Student: The target is a tRNA ligase phosphodiesterase domain-containing protein, or possibly one domain of it: MQPSTSKGILWGVIQSPLTIPKRYPYGTPHHITLQFGVEREDWKHLEGVEFQASTLYEAWNSKIQAMTVRIPPSIPCQIKTPHISISWRDGVKPYESNLMLASEFDSQIIVSAYKFKIEFLEWIA

The starting minibinder is: MRRVELDMPFNNFLDIAAPFIKRNGLADKTYFRKRKNGRARAIIEDMPDDLAERLEAEIEEKLRER

Computed backbone of the complex, before any changes:
């Protein structure tokens, strides 16, 4: 059986050090999701593209800390609130940033920018 | 210098107040909380009085455009 779906995640992997102090003990800032559950072949032309994203704000609650960013208009992103998860408490998963950002959080405005490189994470069926 | 408090819809805060705060160098003096009801409550510490008046005016102007 061949893995013919080539489904997965198009994401921007951070290329510069994140300078925002961690609020919680766990977390390794890694990526911004651009397209979730997509076919690699449809997006292969973007792999390796580098872009810079400016920060909007840091957000945190009792469990998790994230930073939101503005994606350049030339970079296709299906995510309503693009972000990178920074740190979290023990047992918390990074996807909880989406729940936090859709609900309530504390925040501070950040003026910074970071470099990202587009990669594709294939799901293995 | 004064302490400014804002309470407004979160998207309006992000579209109107946050850009003003950033371009005027007030980011490090600004904290906000997004509440479950979709509003943001923000506090700007040590805000110059002239900037506070300009911020209020910009918010009023931008909201009229909607």
């Amino acid at each position: 059986m061949q893995p013919s779906t080539s489904k997965g995640i198009l994401w921007g992997v951070i290329q510069s050090p994140l300078t925002i102090p961690k609020r919680y003990p766990y977390g390794t800032p890694h990526h911004i999701t651009l397209q979730f559950g997509v076919e690699r072949e449809d997006w292969k032309h973007l792999e390796g593209v580098e872009f810079q994203a400016s920060t909007l704000y840091e957000a945190w609650n009792s469990k998790i800390q994230a930073m939101t960013v503005r994606i350049p208009p030339s970079i296709p992103c299906q995510i309503k609130t693009p972000h990178i998860s920074i740190s979290w408490r023990d047992g918390v998963k990074p996807y909880e940033s989406n729940l936090m950002l859709a609900s309530e959080f504390d925040s501070q405005i950040i003026v910074s920018a970071y470099k990202f490189k587009i990669e594709f994470l294939e799901w293995i069926a | 210098m004064r302490r400014v408090e804002l309470d407004m819809p979160f998207n309006n805060f992000l579209d109107i107040a946050a850009p003003f705060i950033k371009r005027n160098g007030l980011a490090d003096k600004t904290y906000f909380r997004k509440r479950k009801n979709g509003r943001a409550r923000a506090i700007i510490e040590d805000m110059p009085d002239d900037l506070a008046e300009r911020l209020e005016a910009e918010i009023e102007e931008k909201l009229r455009e909607r």

Where do they meet?

Tutor: The binder's second strand pairs with the target strand around F105 and S107, while its first helix covers the target's Y57 and I109. The acidic target residues E104 and D106 lie along the paired strand. All structures and outcomes here are computed predictions, not measurements. Each candidate is compared with the baseline, the best design so far.

Student: The binder's loop residue K36 only grazes the target's S103 and E104. What does K36P do to the interaction?

Tutor: It loosens the predicted interaction. Proline rests against E104, but it removes a positive charge and restricts the loop, and either could be the cost.

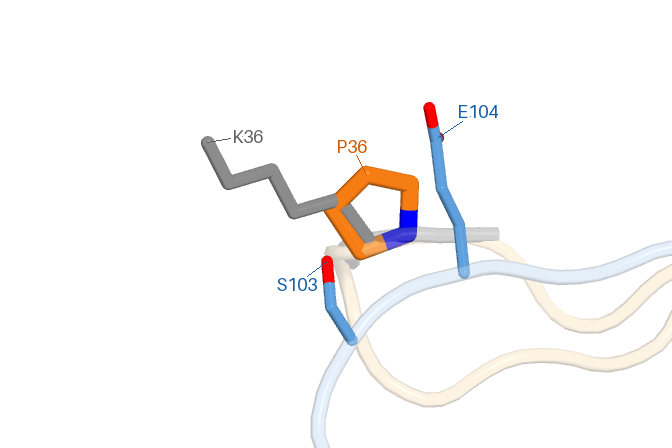
K36P near target S103 and E104, with the old side chain gray, the new one orange and target residues blue. Each close-up shows one of several predicted models, with close polar atoms joined by dashes; a bond that most other predictions lack is treated as absent in the text.

Student: On the binder's second strand, T30 touches target I109, and K34 lies against F105 and hydrogen-bonds to the backbones of S103 and F105. Is the binder worse after T30V and K34R?

Tutor: Yes, it is predicted to bind worse. Valine keeps I109, arginine adds a bond to the A102 backbone, and binder F32 reaches Q108, but binder F13 loses I109. The contacts don't show which replacement is responsible.

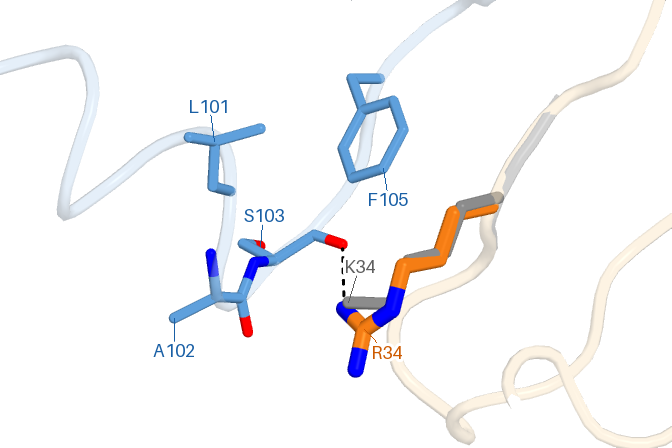
K34R with target L101, A102, S103 and F105.

Student: Binder D28, in a loop, skims target Q108. Weaker or stronger with D28H and, on the strand, K34A?

Tutor: Much weaker, in the model. Histidine still only skims Q108. Alanine keeps both contacts with F105 but loses the bond to the S103 backbone. That loss is a plausible cause, though D28H may contribute.

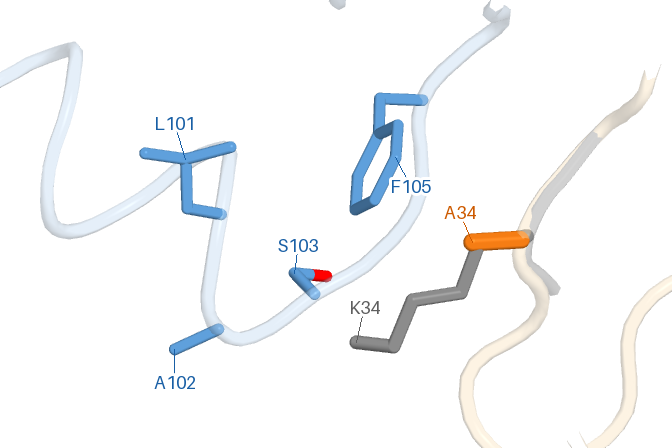
K34A with target L101, A102, S103 and F105.

Student: Back to K36, at the edge of the site. If K36R were the only difference, would binding remain the same?

Tutor: Yes, predicted binding is about the same. Arginine forms a salt bridge with target E104, but an exposed ion pair competes with water and may earn little.

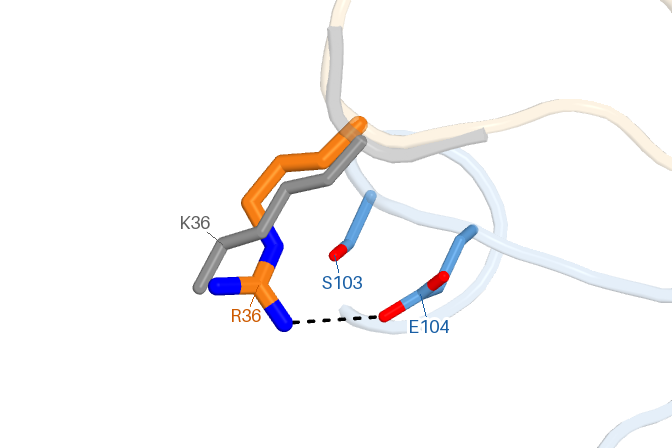
K36R with target S103 and E104.

Student: Binder F10, in the first helix, contacts target Y57 and F105. Strand residue F32 contacts Y57, S107 and I109 and pairs with the S107 backbone. Is the target bound less tightly after F10I and F32V?

Tutor: Yes, far less tightly by prediction, and the binder can no longer be placed reliably. Two smaller side chains probably leave the hydrophobic centre underfilled.

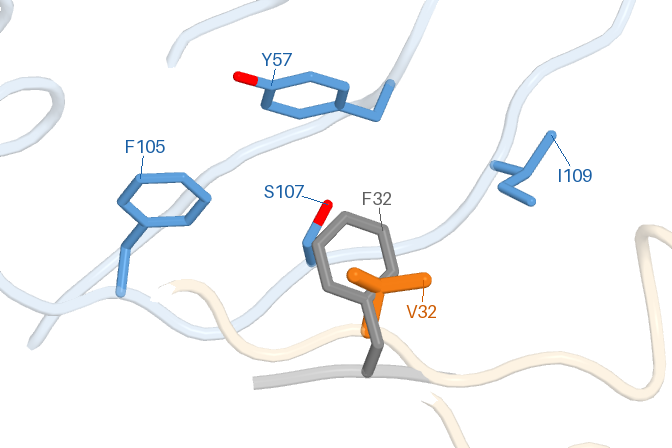
F32V with target Y57, F105, S107 and I109.

Student: Does F32Y alone, at that same central position, reduce binding?

Tutor: Yes, predicted binding falls steeply, with no dependable binding arrangement. The only addition is a hydroxyl, which suggests a snug, nonpolar space with no room or partner for it.

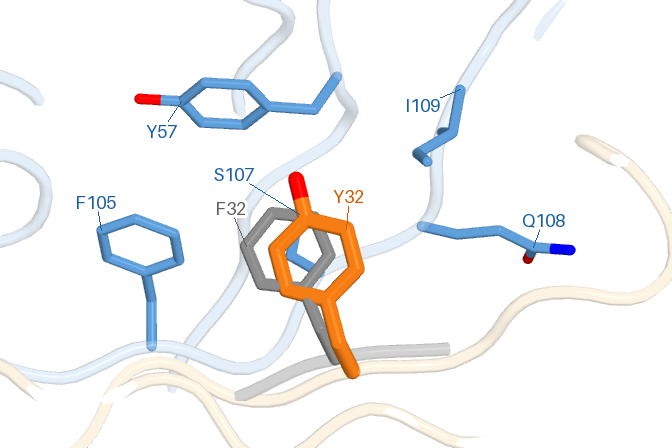
F32Y with target Y57, F105, S107, Q108 and I109.

Student: Binder A18, in the first helix, just brushes target I109. What happens with A18L plus K34T, at the lysine that bonds to S103?

Tutor: The predicted interaction loosens greatly, and the binder's position becomes uncertain. Threonine lacks lysine's reach, and leucine might fit poorly, but their effects can't be separated.

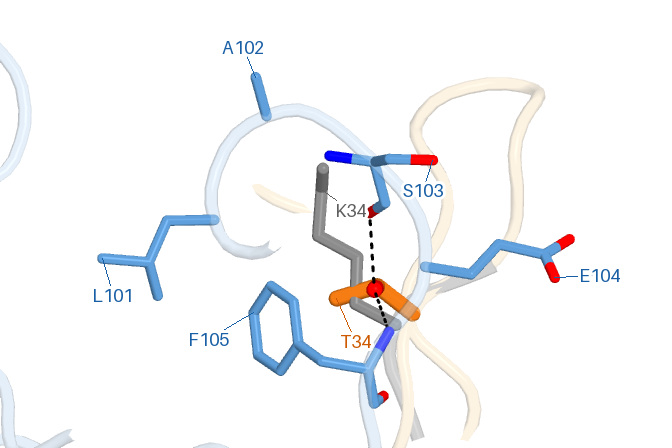
K34T with target L101, A102, S103, E104 and F105.

Student: Binder L14, in the same helix, sits against target Y57, and strand residue R33 makes salt bridges with E104 and D106. Is the binder worse after L14N and R33G?

Tutor: Yes, far worse in the prediction, which finds no convincing complex. Asparagine brings polarity to a hydrophobic contact, while glycine removes the charge and tends to destabilize strands. Either could do harm.

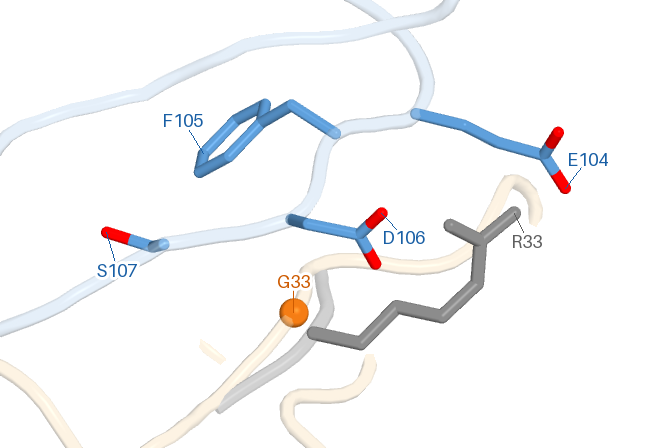
R33G with target E104, F105, D106 and S107.

Student: The binder's loop residue A27 touches target I109. Weaker or stronger with A27L and K34V, again at that strand lysine?

Tutor: Predicted to be much weaker, without a trustworthy placement. Leucine may crowd the loop, and valine has no side-chain donor for S103.

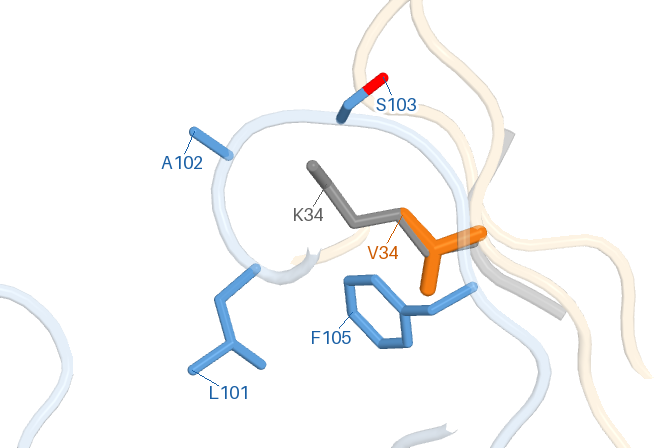
K34V with target L101, A102, S103 and F105.

Student: Binder I21, in the first helix, also leans on I109. With I21L, and R33H at the salt-bridging arginine, would binding stay the same?

Tutor: Yes, computed binding roughly holds. Leucine makes less contact with I109, but histidine hydrogen-bonds to E104, D106 and the F105 backbone. Binder D28 also gains a backbone bond to Q108, and F32 reaches F105. Hydrogen bonds can apparently stand in for the salt bridges.

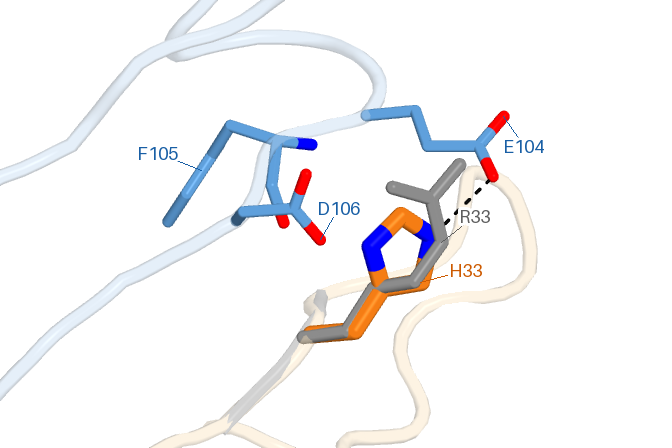
R33H with target E104, F105 and D106.

Student: Binder A17, in the first helix, and I43, in the third strand, have no lasting contact with the target. Is it held less tightly after A17P and I43T?

Tutor: No, about equally tightly in the model. Neither new residue engages the target. Proline can disturb a helix, so this doesn't establish that the fold is equally stable.

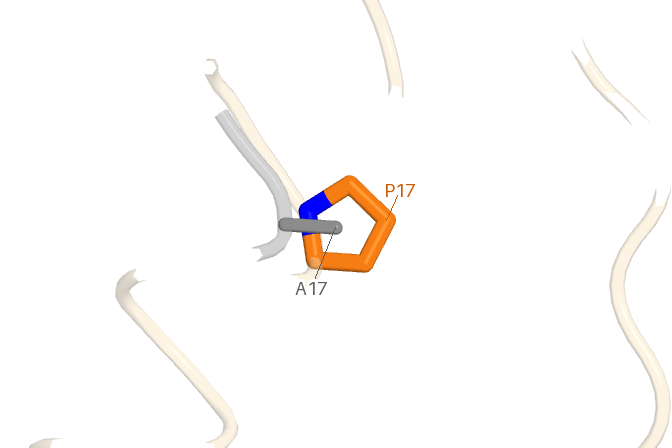
A17P, with no target residue close enough to be drawn.

Student: Binder R35, on the second strand, only grazes target S103 and E104. Does R35Y reduce binding?

Tutor: No, it increases predicted binding, and this candidate becomes the baseline. Tyrosine touches the target just as lightly, but binder R33 now lies against E104. The benefit may be indirect, since tyrosine suits strands and could steady its neighbours.

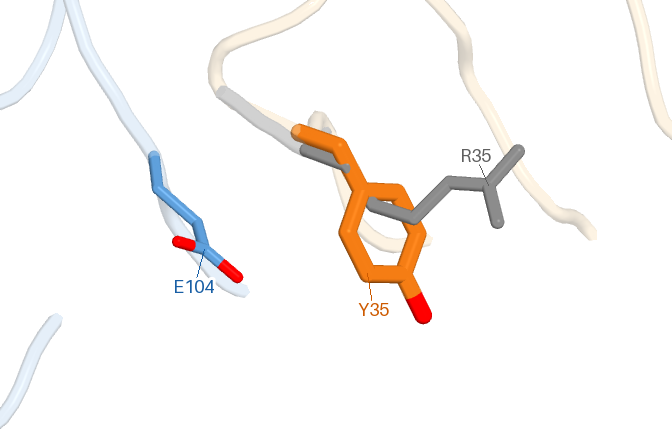
R35Y with target E104.

Student: What do T30L and K36Y do, at the strand threonine on I109 and the loop lysine near S103 and E104?

Tutor: They greatly loosen the modelled interaction. Leucine keeps I109 and tyrosine meets S103, but binder F13 and I21 both lose I109. The larger leucine may push the helix away, though K36Y could share the blame.

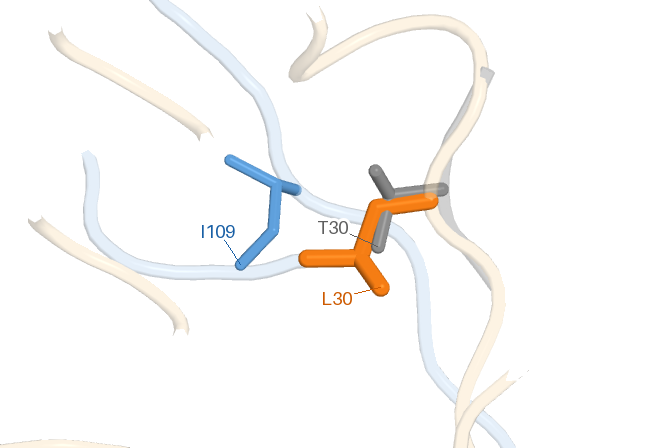
T30L with target I109.

Student: K36 still only brushes S103 and E104. Does K36P make this baseline a worse binder?

Tutor: Yes, it is again expected to bind worse, despite proline's contact with E104. Since arginine is tolerated on the starting design, the position seems to prefer positive charge, flexibility or both.

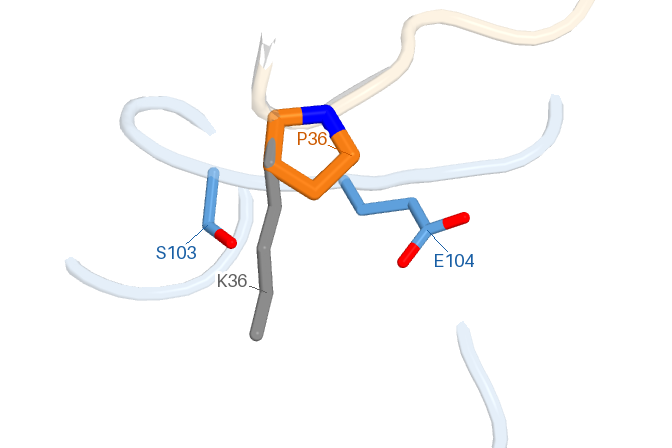
K36P with target S103 and E104.

Student: Weaker or stronger with L14I and D28E, at the helix residue on Y57 and the loop residue skimming Q108?

Tutor: Neither, by prediction. Isoleucine still covers Y57 and glutamate stays marginal, probably because each preserves the original chemistry.

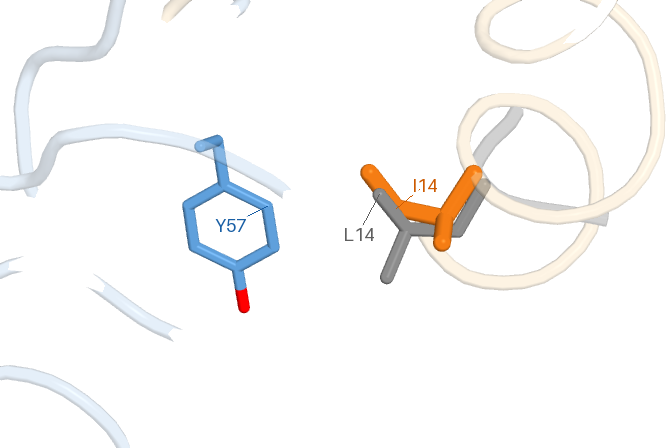
L14I with target Y57.

Student: Binder K22, in the first helix, hydrogen-bonds to the target backbone at T55 and L56 and lies along I109 and V111. With K22L alone, would binding be unchanged?

Tutor: No, computed binding decreases. Leucine keeps only I109, and a new contact between binder R33 and D106 doesn't compensate. Lysine seems to do two jobs, packing with its stem and bonding with its tip.

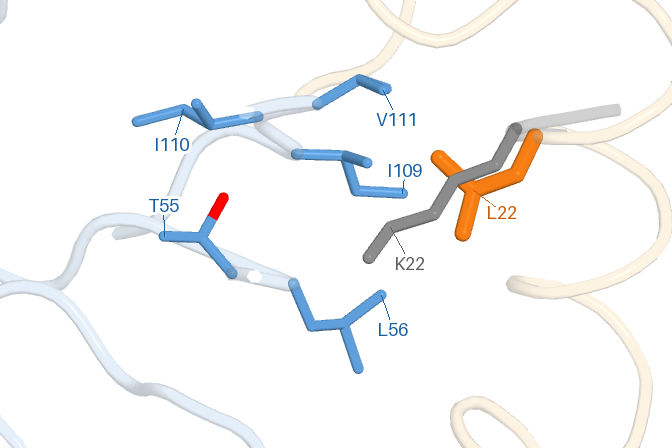
K22L with target T55, L56, I109, I110 and V111.

Student: Binder N11, in the first helix, has no persistent target contact, and Y35 grazes S103 and E104. Is the target bound less tightly after N11E and Y35R?

Tutor: Yes, less tightly in the model. E11 stays clear and R35 remains marginal. Binder K36 gains contact with E104, but R33 loses its packing there. That mirrors R35Y, so the reversal is the likelier cause.

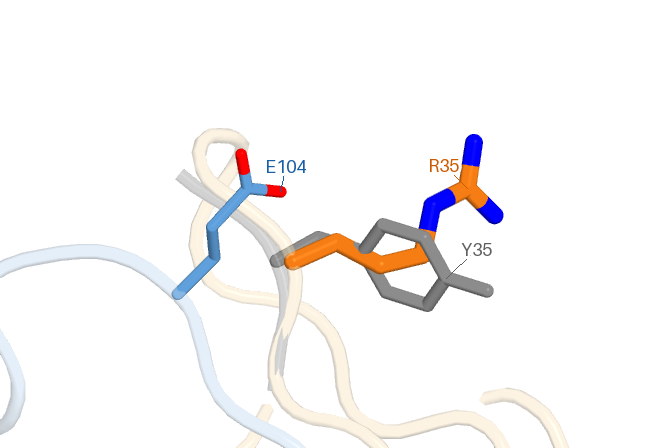
Y35R with target E104.

Student: Do L14I and F32D, both at residues touching target Y57, reduce binding?

Tutor: Yes, the predicted loss is large, and no reliable complex emerges. L14I is tolerated alongside D28E, which points to aspartate, probably because it puts a charge in the hydrophobic centre.

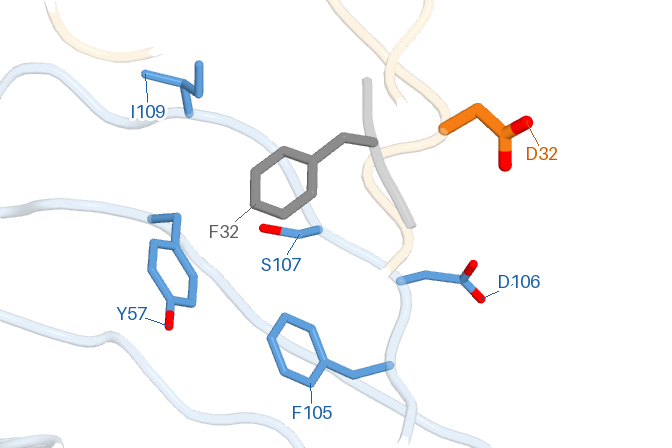
F32D overlaid on the baseline's pose, with target Y57, F105, D106, S107 and I109.

Student: Binder A18 scarcely reaches I109, and loop residue E45 has no regular target contact. What do A18M and E45S do?

Tutor: They tighten the predicted interaction, and both carry forward. Methionine spans target Y57 and I109, while serine stays away from the target. Binder K22 gains a bond to the I110 backbone, and the A27 and T30 backbones bond to Q108, although F13 loses I109. Flexible methionine plausibly fills a gap, but it isn't tested alone.

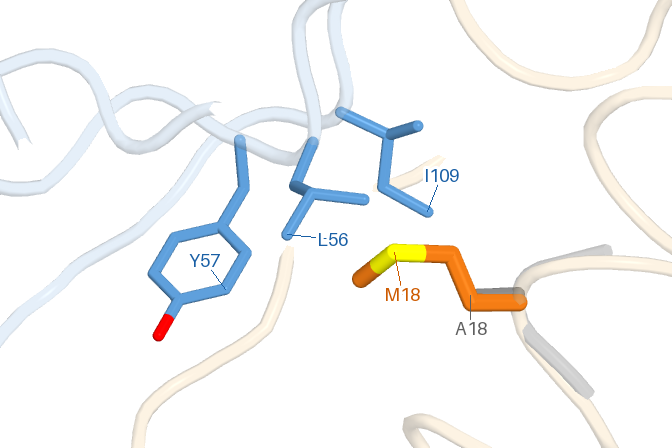
A18M with target L56, Y57 and I109.

Student: Which design is best overall?

Tutor: That last candidate, carrying A18M, R35Y and E45S. It is predicted to bind far better than the start, with a confidently modelled interface.

Its sequence is: MRRVELDMPFNNFLDIAMPFIKRNGLADKTYFRKYKNGRARAIISDMPDDLAERLEAEIEEKLRER

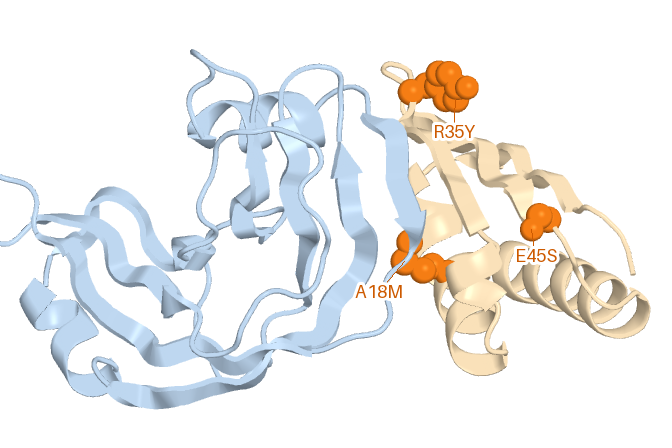
The final complex, with the target pale blue, the binder pale orange and the side chains that differ from the start as orange spheres.

Student: So what does this target want from a binder?

Tutor: The predictions favor hydrophobic cover over the target's Y57, F105 and I109. On the binder, that means phenylalanine at 32, supported by F10, leucine or isoleucine at 14, I21 and probably methionine at 18. They also favor a strand paired with the target's F105 and S107, with arginine or histidine at 33 facing E104 and D106, and tyrosine at 35. Lysines at 22 and 34 reach the target backbone, and lysine or arginine suits 36.

The predictions argue against a hydroxyl or charge at binder position 32, leucine at 22 and proline at 36. Shortening 34, shrinking 10 and 32, enlarging 27 or 30, and introducing asparagine at 14 or glycine at 33 also look risky, though that evidence comes only from paired replacements.